User: What does the starting design look like, and how does it sit on its target, a bacterial DUF503 domain-containing protein?

Target: MPIGVLTLELHLPEAHSLKEKRFVVRKIKDRLRSRFNVAVAELDHQDLWQRALLGVVSISSDRKALQNLLEAVERESEEVLGRDLVGTELDFF

Starting nanobody: QVQLVESGGGMVQPGGSLRLSCAASGFTSNIYGMSWVRRAPGKGPEWVSTIRLKYGTTSYADSVKGRFTISRDNAKNTLYLQMNSLKPEDTALYYCTALEWRRISGDYYDKEYWGQGTQVTVSS

The two are predicted to dock like this:
């Protein structure tokens, strides 16, 4: 039973407070949950102003559909985050 | 090793256009994006535009939206910046940059490569 996890690494060099960081993180989390059938959580760096690690997960019996979904999430994340998205990783289990 | 060589700068009147080029070589599969960054006299670096290499997604600083267009020719491994409706405040040394990102042993390493820059001067 395939499980897919997309990891998003964010660097926010212009964030000058945790409040500014949380705004950016909330915006991308809300956007992804509203557009896609996925769960989204901040996995690390909760106490850092200028970094965030987000996890996006979904499950499906259809591996190709799952891959297509998470690749669409990745493209949407690039559009929303722009330069703040420094890296991604997509894994299946 | 990654090398970036910019060209296409010069002097132009306000309202004019220029196209910058950045010849890139030595890229690895871990290069996720390329950017233009500019530095005006006496000022720190200002991000201008980024293109992501996987899907071609582009982004721009508010100060250049609608006037500048970033693009890439994959066959020539060349990054471009088309600059239209140029203003005196666009005068700067323009750098091409590339971002390498890797995950090693559960930690993240990034490295930013820079070219030498090409000068753009907008004046009467």
């Amino acid at each position: 039973m395939p499980i897919g996890v997309l990891t998003l690494e964010l660097h926010l060099p212009e964030a000058h407070s945790l409040k500014e960081k949380r705004f950016v993180v909330r915006k991308i989390k809300d956007r992804l949950r509203s557009r896609f059938n996925v769960a989204v959580a901040e996995l690390d760096h909760q106490d850092l102003w200028q970094r965030a690690l987000l996890g996006v997960v979904s499950i499906s019996s259809d591996r190709k559909a799952l891959q297509n979904l998470l690749e669409a999430v990745e493209r949407e994340s690039e559009e929303v985050l722009g330069r703040d998205l420094v890296g991604t990783e997509l894994d299946f289990f | 090793q990654v090398q970036l060589v910019e060209s296409g700068g010069g002097m132009v009147q306000p309202g004019g256009s220029l196209r910058l080029s950045c010849a890139a070589s030595g890229f690895t599969s871990n290069i996720y994006g390329m950017s233009w960054v500019r530095r005006a006299p006496g000022k720190g670096p200002e991000w201008v535009s980024t293109i992501r290499l996987k899907y071609g997604t582009t982004s721009y600083a508010d100060s250049v939206k609608g006037r500048f267009t970033i693009s890439r020719d994959n066959a020539k491994n060349t990054l471009y910046l088309q600059m239209n409706s140029l203003k005196p405040e666009d005068t700067a040394l323009y750098y091409c940059t590339a971002l390498e990102w890797r995950r090693i042993s559960g930690d993240y390493y990034d490295k930013e490569y820079w070219g030498q820059g090409t000068q753009v001067t907008v004046s009467s």

Reply: All structures and binding effects here are computed, and none is measured. Numbering is sequential along each chain, not by an antibody scheme.

The binder's CDR2 faces an acidic helix. Its Arg52 and Thr57 engage target Glu78, while its Lys54 and Tyr55 engage target Glu74. CDR3 lies across the target's strands, with binder Leu99, Trp101 and Tyr108 providing packing and binder Arg103 pairing with target Glu89. Framework Trp47 rests against target Arg83.

User: Can the binder's Tyr32→Ser variant out-bind the starting design?

Reply: Yes, it is predicted to. In CDR1, the tyrosine grazes target Val86 and Thr88, and serine only brushes Val86. The gain may be indirect: binder Arg103 picks up bonds to target Thr7 and Glu9, and binder Asp107 a salt bridge to target Arg51, although some CDR3 packing is lost. This becomes the parent sequence, on which further substitutions are made.

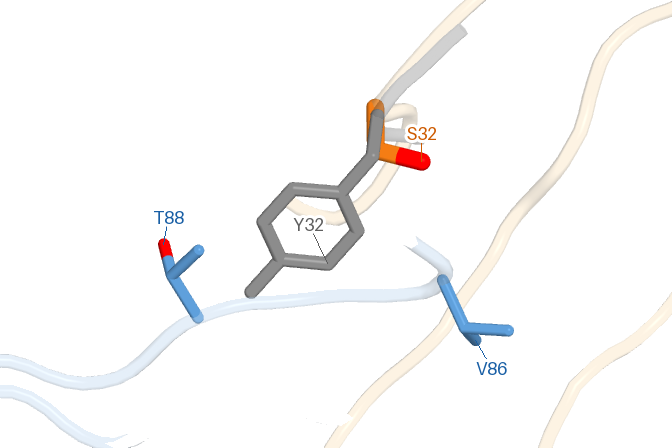
Tyr32→Ser near target Val86 and Thr88, with the old side chain gray, the new one orange and target residues blue. Each close-up shows one of several predicted models, with close polar atoms joined by dashes; only those that persist from model to model count as bonds in the text.

User: Is the nanobody a worse binder after Lys54→Arg/Thr57→His?

Reply: Yes, predicted binding is far worse. In the parent sequence, binder Lys54 forms a salt bridge with target Glu74, and binder Thr57 hydrogen-bonds to target Glu78. The variant cannot be placed reliably. Since arginine keeps the charge, added bulk at either position may be the trouble.

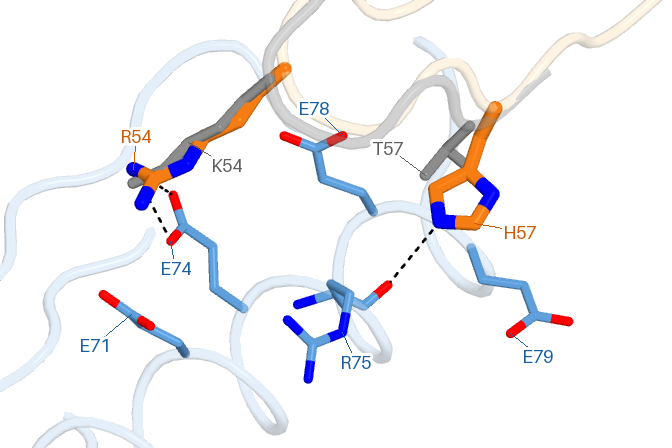
Lys54→Arg/Thr57→His beside target Glu74, Glu78 and Glu79.

User: What is the effect of Arg52→Glu/Tyr55→Asn?

Reply: Negative, and strongly so in the prediction, with no dependable pose. Binder Arg52 normally pairs with target Glu78, which glutamate would plausibly repel. Asparagine also removes the ring lying against target Glu74, Arg75 and Glu78, so either substitution could be responsible.

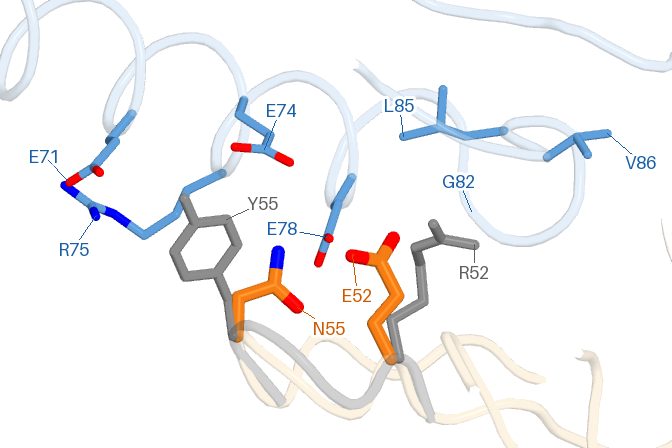
Arg52→Glu/Tyr55→Asn overlaid on the parent pose, near target Glu74, Arg75 and Glu78.

User: Suppose Lys54→Leu/Tyr108→Arg were present. Would this be a poorer binder?

Reply: Yes, a far poorer one by prediction, and its placement is uncertain. Leucine cannot keep the salt bridge to target Glu74. In CDR3, arginine replaces a ring touching target Glu9, Arg51 and Val86, perhaps bringing like charges together.

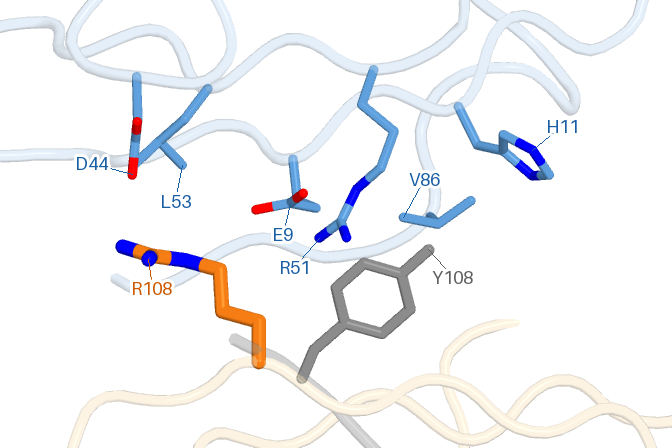
Tyr108→Arg among target Glu9, Arg51 and Val86.

User: Is complex formation favoured or disfavoured by Arg52→Ser/Asp107→Asn?

Reply: Disfavoured, as modelled. Serine hydrogen-bonds to target Glu78 but gives up arginine's salt bridge and its bond to the target Leu85 backbone. Asparagine loses the pairing with target Arg51, and binder Arg103 releases target Thr7 and Glu9. New packing elsewhere apparently fails to compensate.

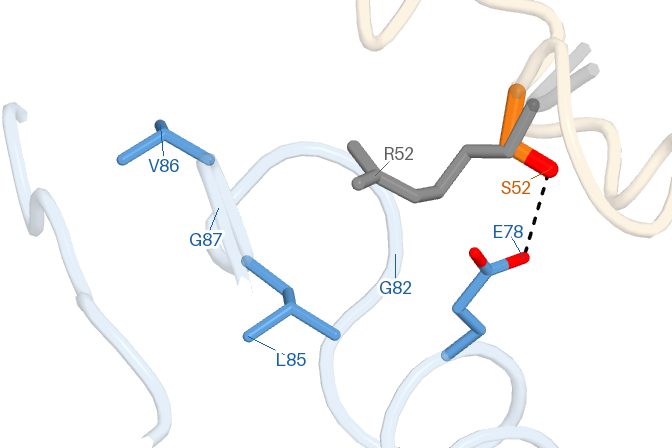
Arg52→Ser near target Glu78 and Leu85.

User: Can Arg52→Leu/Tyr55→Gln out-bind the parent sequence?

Reply: No, it is predicted to fall far short. Leucine lacks the charge that pairs with target Glu78, and glutamine lacks the aromatic face that covers the helix. Without a trustworthy pose, the contacts cannot say which matters more.

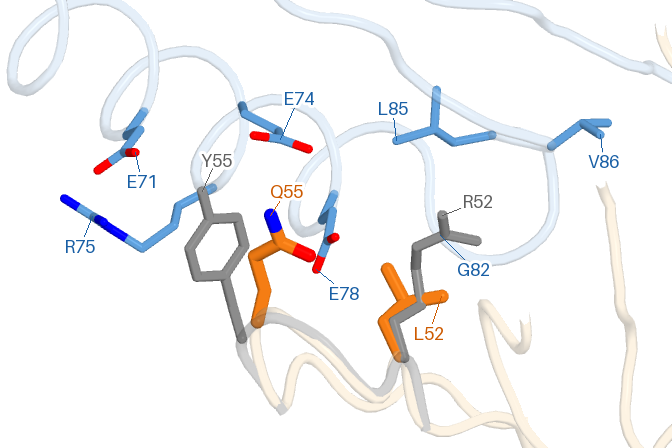
Arg52→Leu/Tyr55→Gln overlaid on the parent pose, near target Glu74, Glu78 and Leu85.

User: Is binding worse after Tyr55→Met/Trp101→Arg?

Reply: Yes, it is computed to be much worse, with no settled pose. Two binder rings go at once: Tyr55 on the helix, and Trp101 over target Val86, Gly87 and Thr88. Flexible chains probably replace these flat surfaces poorly.

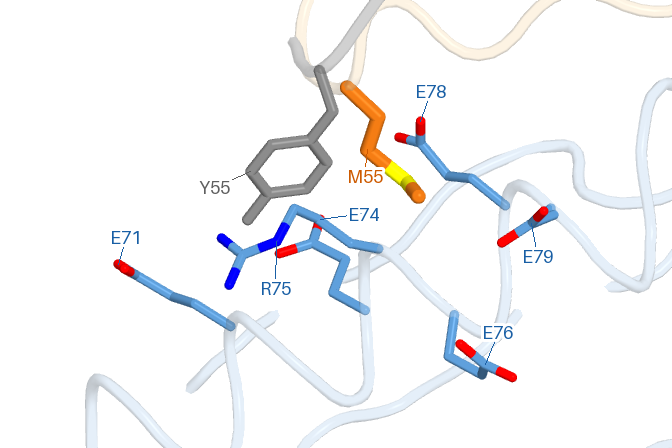
Tyr55→Met overlaid on the parent pose, by target Glu74, Arg75 and Glu78.

User: What is the effect of Gly33→Arg?

Reply: Neutral, by prediction. This CDR1 glycine has no lasting contact, whereas arginine leans on target Arg83 and hydrogen-bonds to the backbone of target Arg83 and Leu85. The extra contacts bring no clear benefit, perhaps because ordering a long side chain has a cost. The parent sequence keeps glycine.

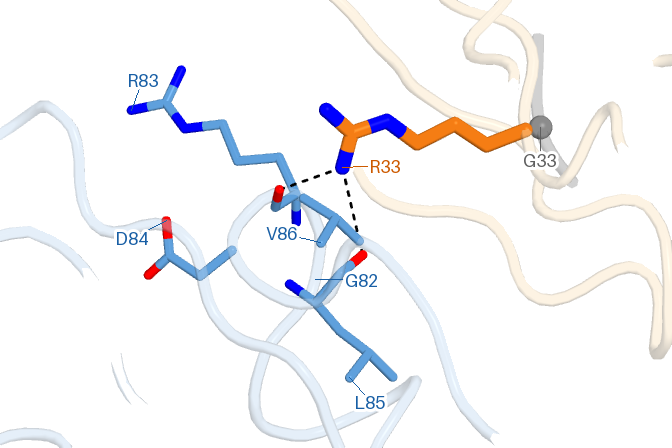
Gly33→Arg beside target Arg83 and Leu85.

User: Suppose the binder carried Tyr55→Lys/Trp101→His. Would it bind more poorly?

Reply: Yes, far more poorly in the prediction, and no reliable complex emerges. Lysine suits the helix's charge but cannot copy tyrosine's shape, while histidine offers less surface than tryptophan to target Val86 through Thr88. Either loss could explain it.

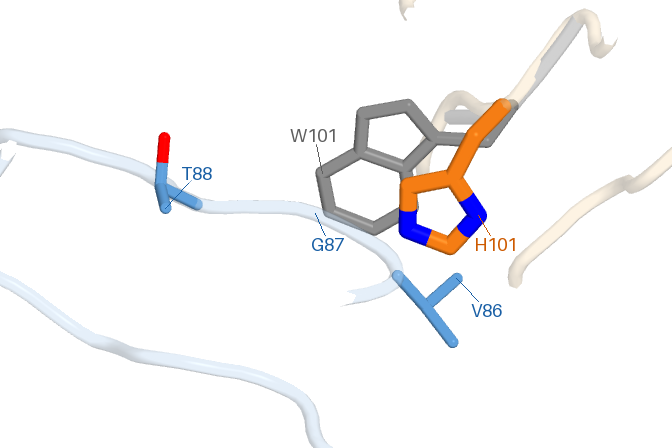
Trp101→His overlaid on the parent pose, against target Val86, Gly87 and Thr88.

User: Does Arg52→Phe/Thr57→Arg favour or disfavour the complex?

Reply: It heavily disfavours the modelled complex, leaving the pose unresolved. Both original side chains bond to target Glu78. Phenylalanine cannot, and arginine may be too long for threonine's place against the helix.

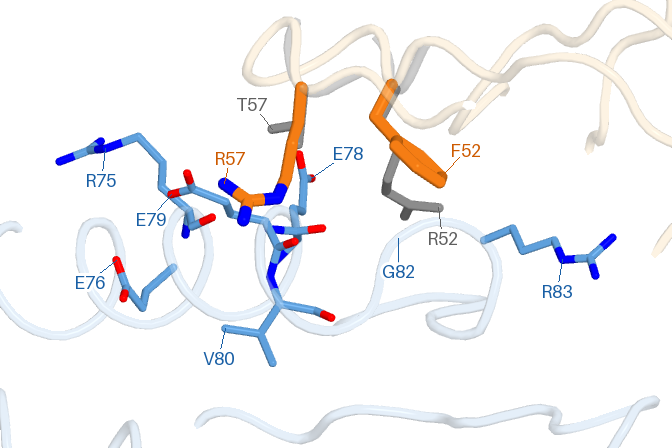
Arg52→Phe/Thr57→Arg overlaid on the parent pose, near target Glu78 and Glu79.

User: Can the Thr57→Glu variant out-bind the parent sequence?

Reply: No, its predicted binding falls short. Threonine hydrogen-bonds to target Glu78 and nestles against target Glu79. The variant's pose is uncertain, but repulsion from those two carboxylates is a reasonable inference.

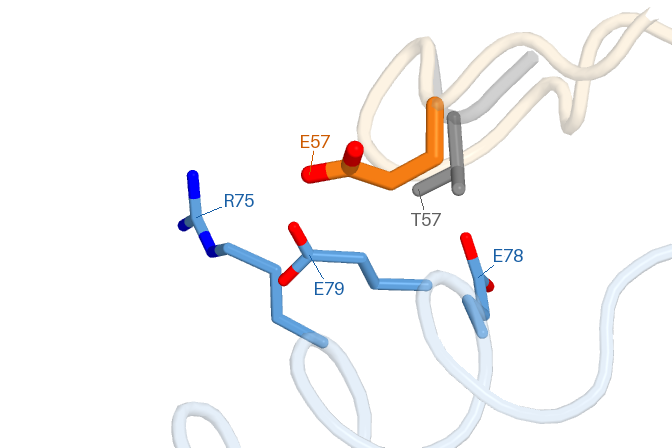
Thr57→Glu beside target Arg75, Glu78 and Glu79.

User: Is the nanobody a worse binder after Arg52→Leu/Lys54→Asn?

Reply: Yes, it is expected to bind far worse, and it has no convincing pose. The substitutions remove the positive charges paired with target Glu78 and Glu74, probably leaving CDR2 little attraction to the acidic helix.

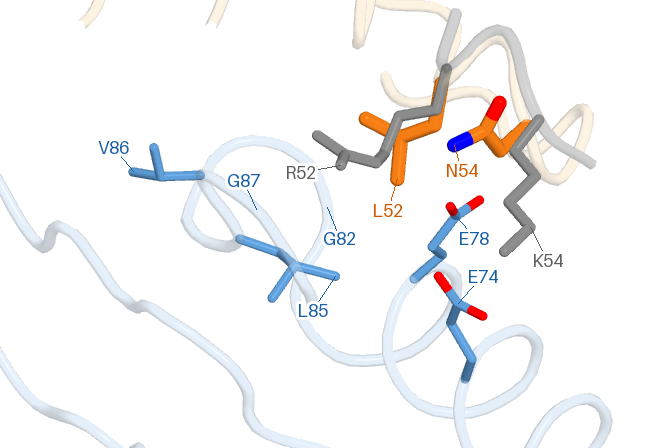
Arg52→Leu/Lys54→Asn overlaid on the parent pose, near target Glu74 and Glu78.

User: How does Ser59→Trp/Asp107→Phe affect binding?

Reply: Negatively, as computed. In CDR2, serine skims target Gly82 and Arg83, and tryptophan settles against Gly82. Phenylalanine, however, forfeits the salt bridge to target Arg51 and finds no steady partner. Binder Arg103 also loses target Thr7 and Glu9, so polar losses may outweigh the added packing.

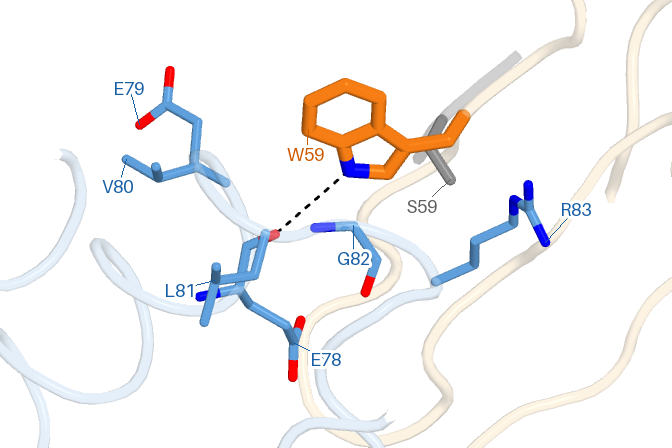
Ser59→Trp near target Gly82 and Arg83.

User: Suppose Arg52→Leu were present alone. Would the binder be poorer?

Reply: No, it is predicted to be about as good, and the parent sequence stays. Leucine still lies against target Glu78, without the salt bridge or the bond to target Leu85, and binder Leu99 regains target Val86. Arginine's charge thus seems dispensable. The earlier losses with this leucine probably involve Tyr55→Gln and Lys54→Asn, each alone or in combination with it.

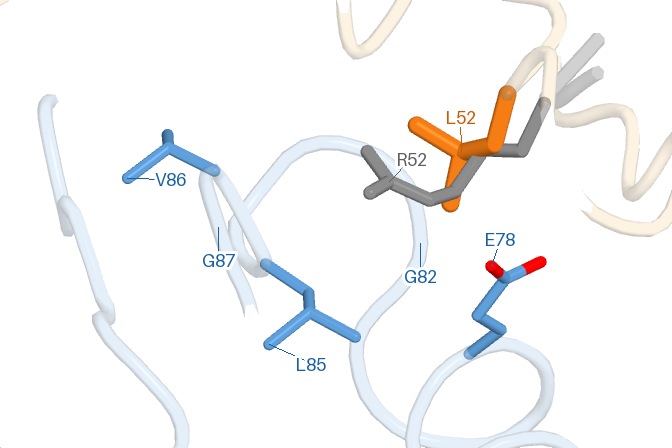
Arg52→Leu beside target Glu78 and Leu85.

User: Is complex formation favoured or disfavoured by Arg52→Lys/Tyr108→Phe?

Reply: Favoured in the prediction, making this the parent sequence. Lysine keeps the packing on target Glu78 and the bond to the target Leu85 backbone, though not the salt bridge. Phenylalanine, lacking the hydroxyl, trades target Arg51 for Gly87. Binder Ser32 gains a backbone bond to target Leu85 and joins binder Leu99 against target Val86, while binder Asp107 loses its salt bridge. A closer fit along the strand may explain the gain, but neither substitution can be credited alone.

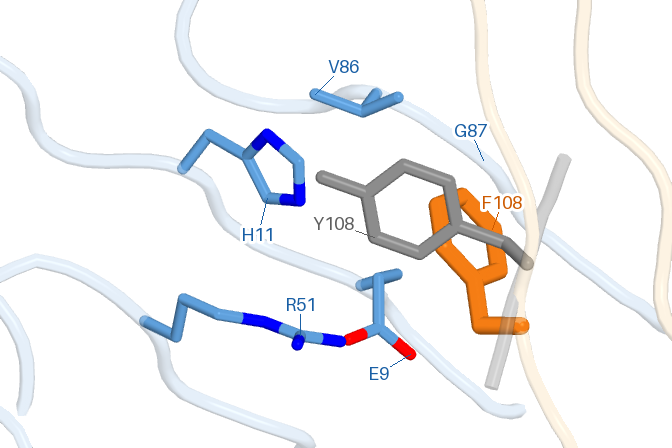
Tyr108→Phe among target Glu9, Arg51, Val86 and Gly87.

User: Can Ser32→Gln/Lys52→Arg out-bind this new parent sequence?

Reply: Yes, by prediction it can, and it is carried forward. The pose shifts. Where serine bonds to the backbone of target Leu85 and Val86, the longer glutamine lies on target Gly87 and bonds to the Thr88 backbone. The restored arginine pairs with target Glu78 and bonds to the Leu85 and Val86 backbone. Binder Phe108 moves onto target Thr7 and Leu53. Together, the substitutions appear to satisfy more of the target's exposed backbone.

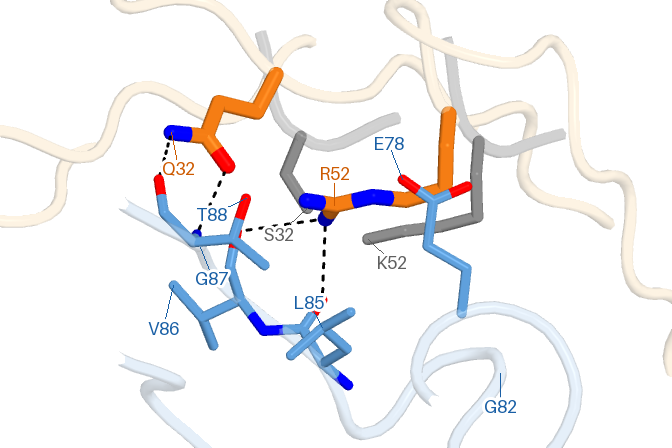
Ser32→Gln/Lys52→Arg along target Glu78, Leu85, Val86, Gly87 and Thr88.

User: Is binding worse after Gln32→Lys?

Reply: Yes, modelled binding is far worse. Lysine merely brushes target Val86, losing glutamine's hold on target Gly87 and Thr88. Binder Arg52 also loses its bond to target Val86, and binder Phe108 leaves target Thr7 and Leu53. An amide can both donate and accept hydrogen bonds, which probably suits this backbone better than a charged amine.

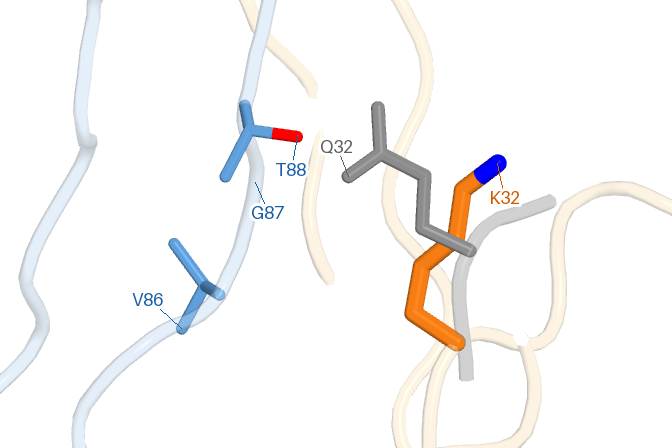
Gln32→Lys near target Val86, Gly87 and Thr88.

User: What does Leu99→Phe/Trp101→Leu do to binding?

Reply: Weakens it, sharply in the prediction, with no credible pose. Binder Leu99 touches target Val86, while binder Trp101 now spans target Thr7, Glu9 and Val86 through Glu89. Leucine probably cannot cover that patch, and phenylalanine may crowd its site.

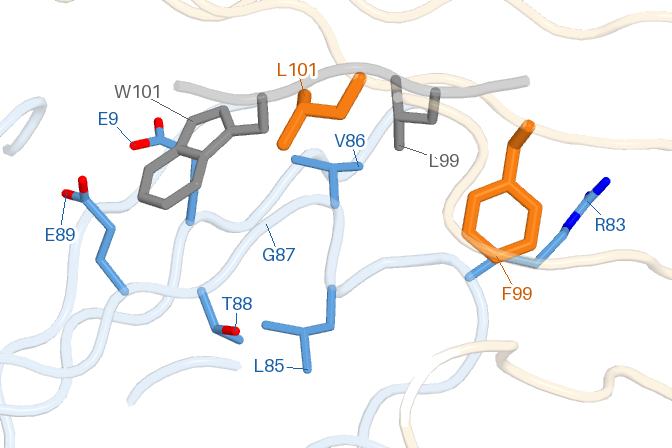
Leu99→Phe/Trp101→Leu over target Glu9 and Val86 through Glu89.

User: Suppose Tyr55→Leu were present. Would the binder be poorer?

Reply: Yes, far poorer, as predicted. Leucine still touches target Glu74 and Arg75, and a backbone hydrogen bond to Arg75 appears. But tyrosine's bond to target Glu74 is gone, and binder Phe108 slips off target Thr7. Hydrophobic contact alone seems insufficient, though this cannot separate the ring's role from the hydroxyl's.

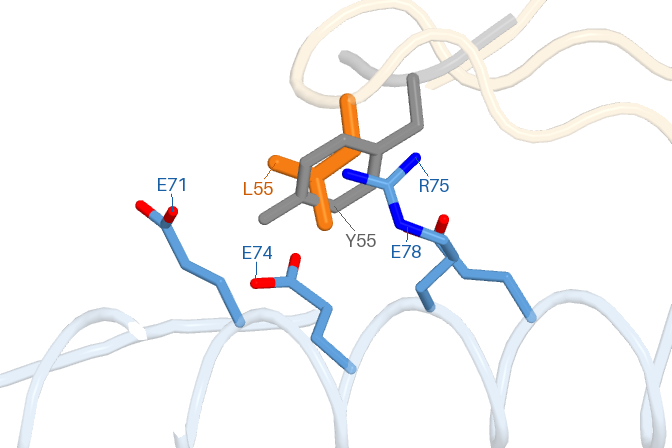
Tyr55→Leu beside target Glu74 and Arg75.

User: Which design comes out best, and what does this target want?

Reply: The best carries Tyr32→Gln/Tyr108→Phe relative to the start. It is predicted to bind far better, with a confidently modelled interface.

Final sequence: QVQLVESGGGMVQPGGSLRLSCAASGFTSNIQGMSWVRRAPGKGPEWVSTIRLKYGTTSYADSVKGRFTISRDNAKNTLYLQMNSLKPEDTALYYCTALEWRRISGDFYDKEYWGQGTQVTVSS

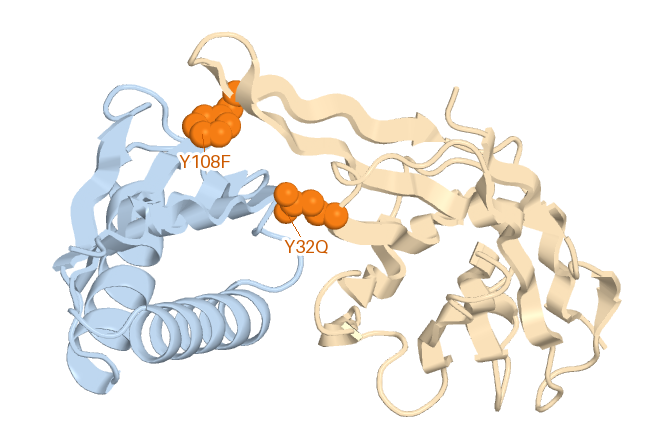
The final complex, with the target pale blue, the binder pale orange and the Tyr32→Gln/Tyr108→Phe side chains as orange spheres.

Against the acidic helix, the predictions favour binder Tyr55 for packing and hydrogen bonding, a small polar Thr57, and probably a positive Lys54, although that lysine changes only in paired substitutions. Binder position 52 is more tolerant: arginine reaches both target Glu78 and the nearby backbone, yet leucine ties with it.

Along the target's strands, they favour binder Gln32 for backbone hydrogen bonding and a hydrophobic surface of binder Leu99, Trp101 and Phe108, though the evidence for those three also comes from paired substitutions.

In the binder, they argue against glutamate at 57, lysine at 32, leucine at 55, removing the positive charges at both 52 and 54 and, less certainly, replacing Trp101.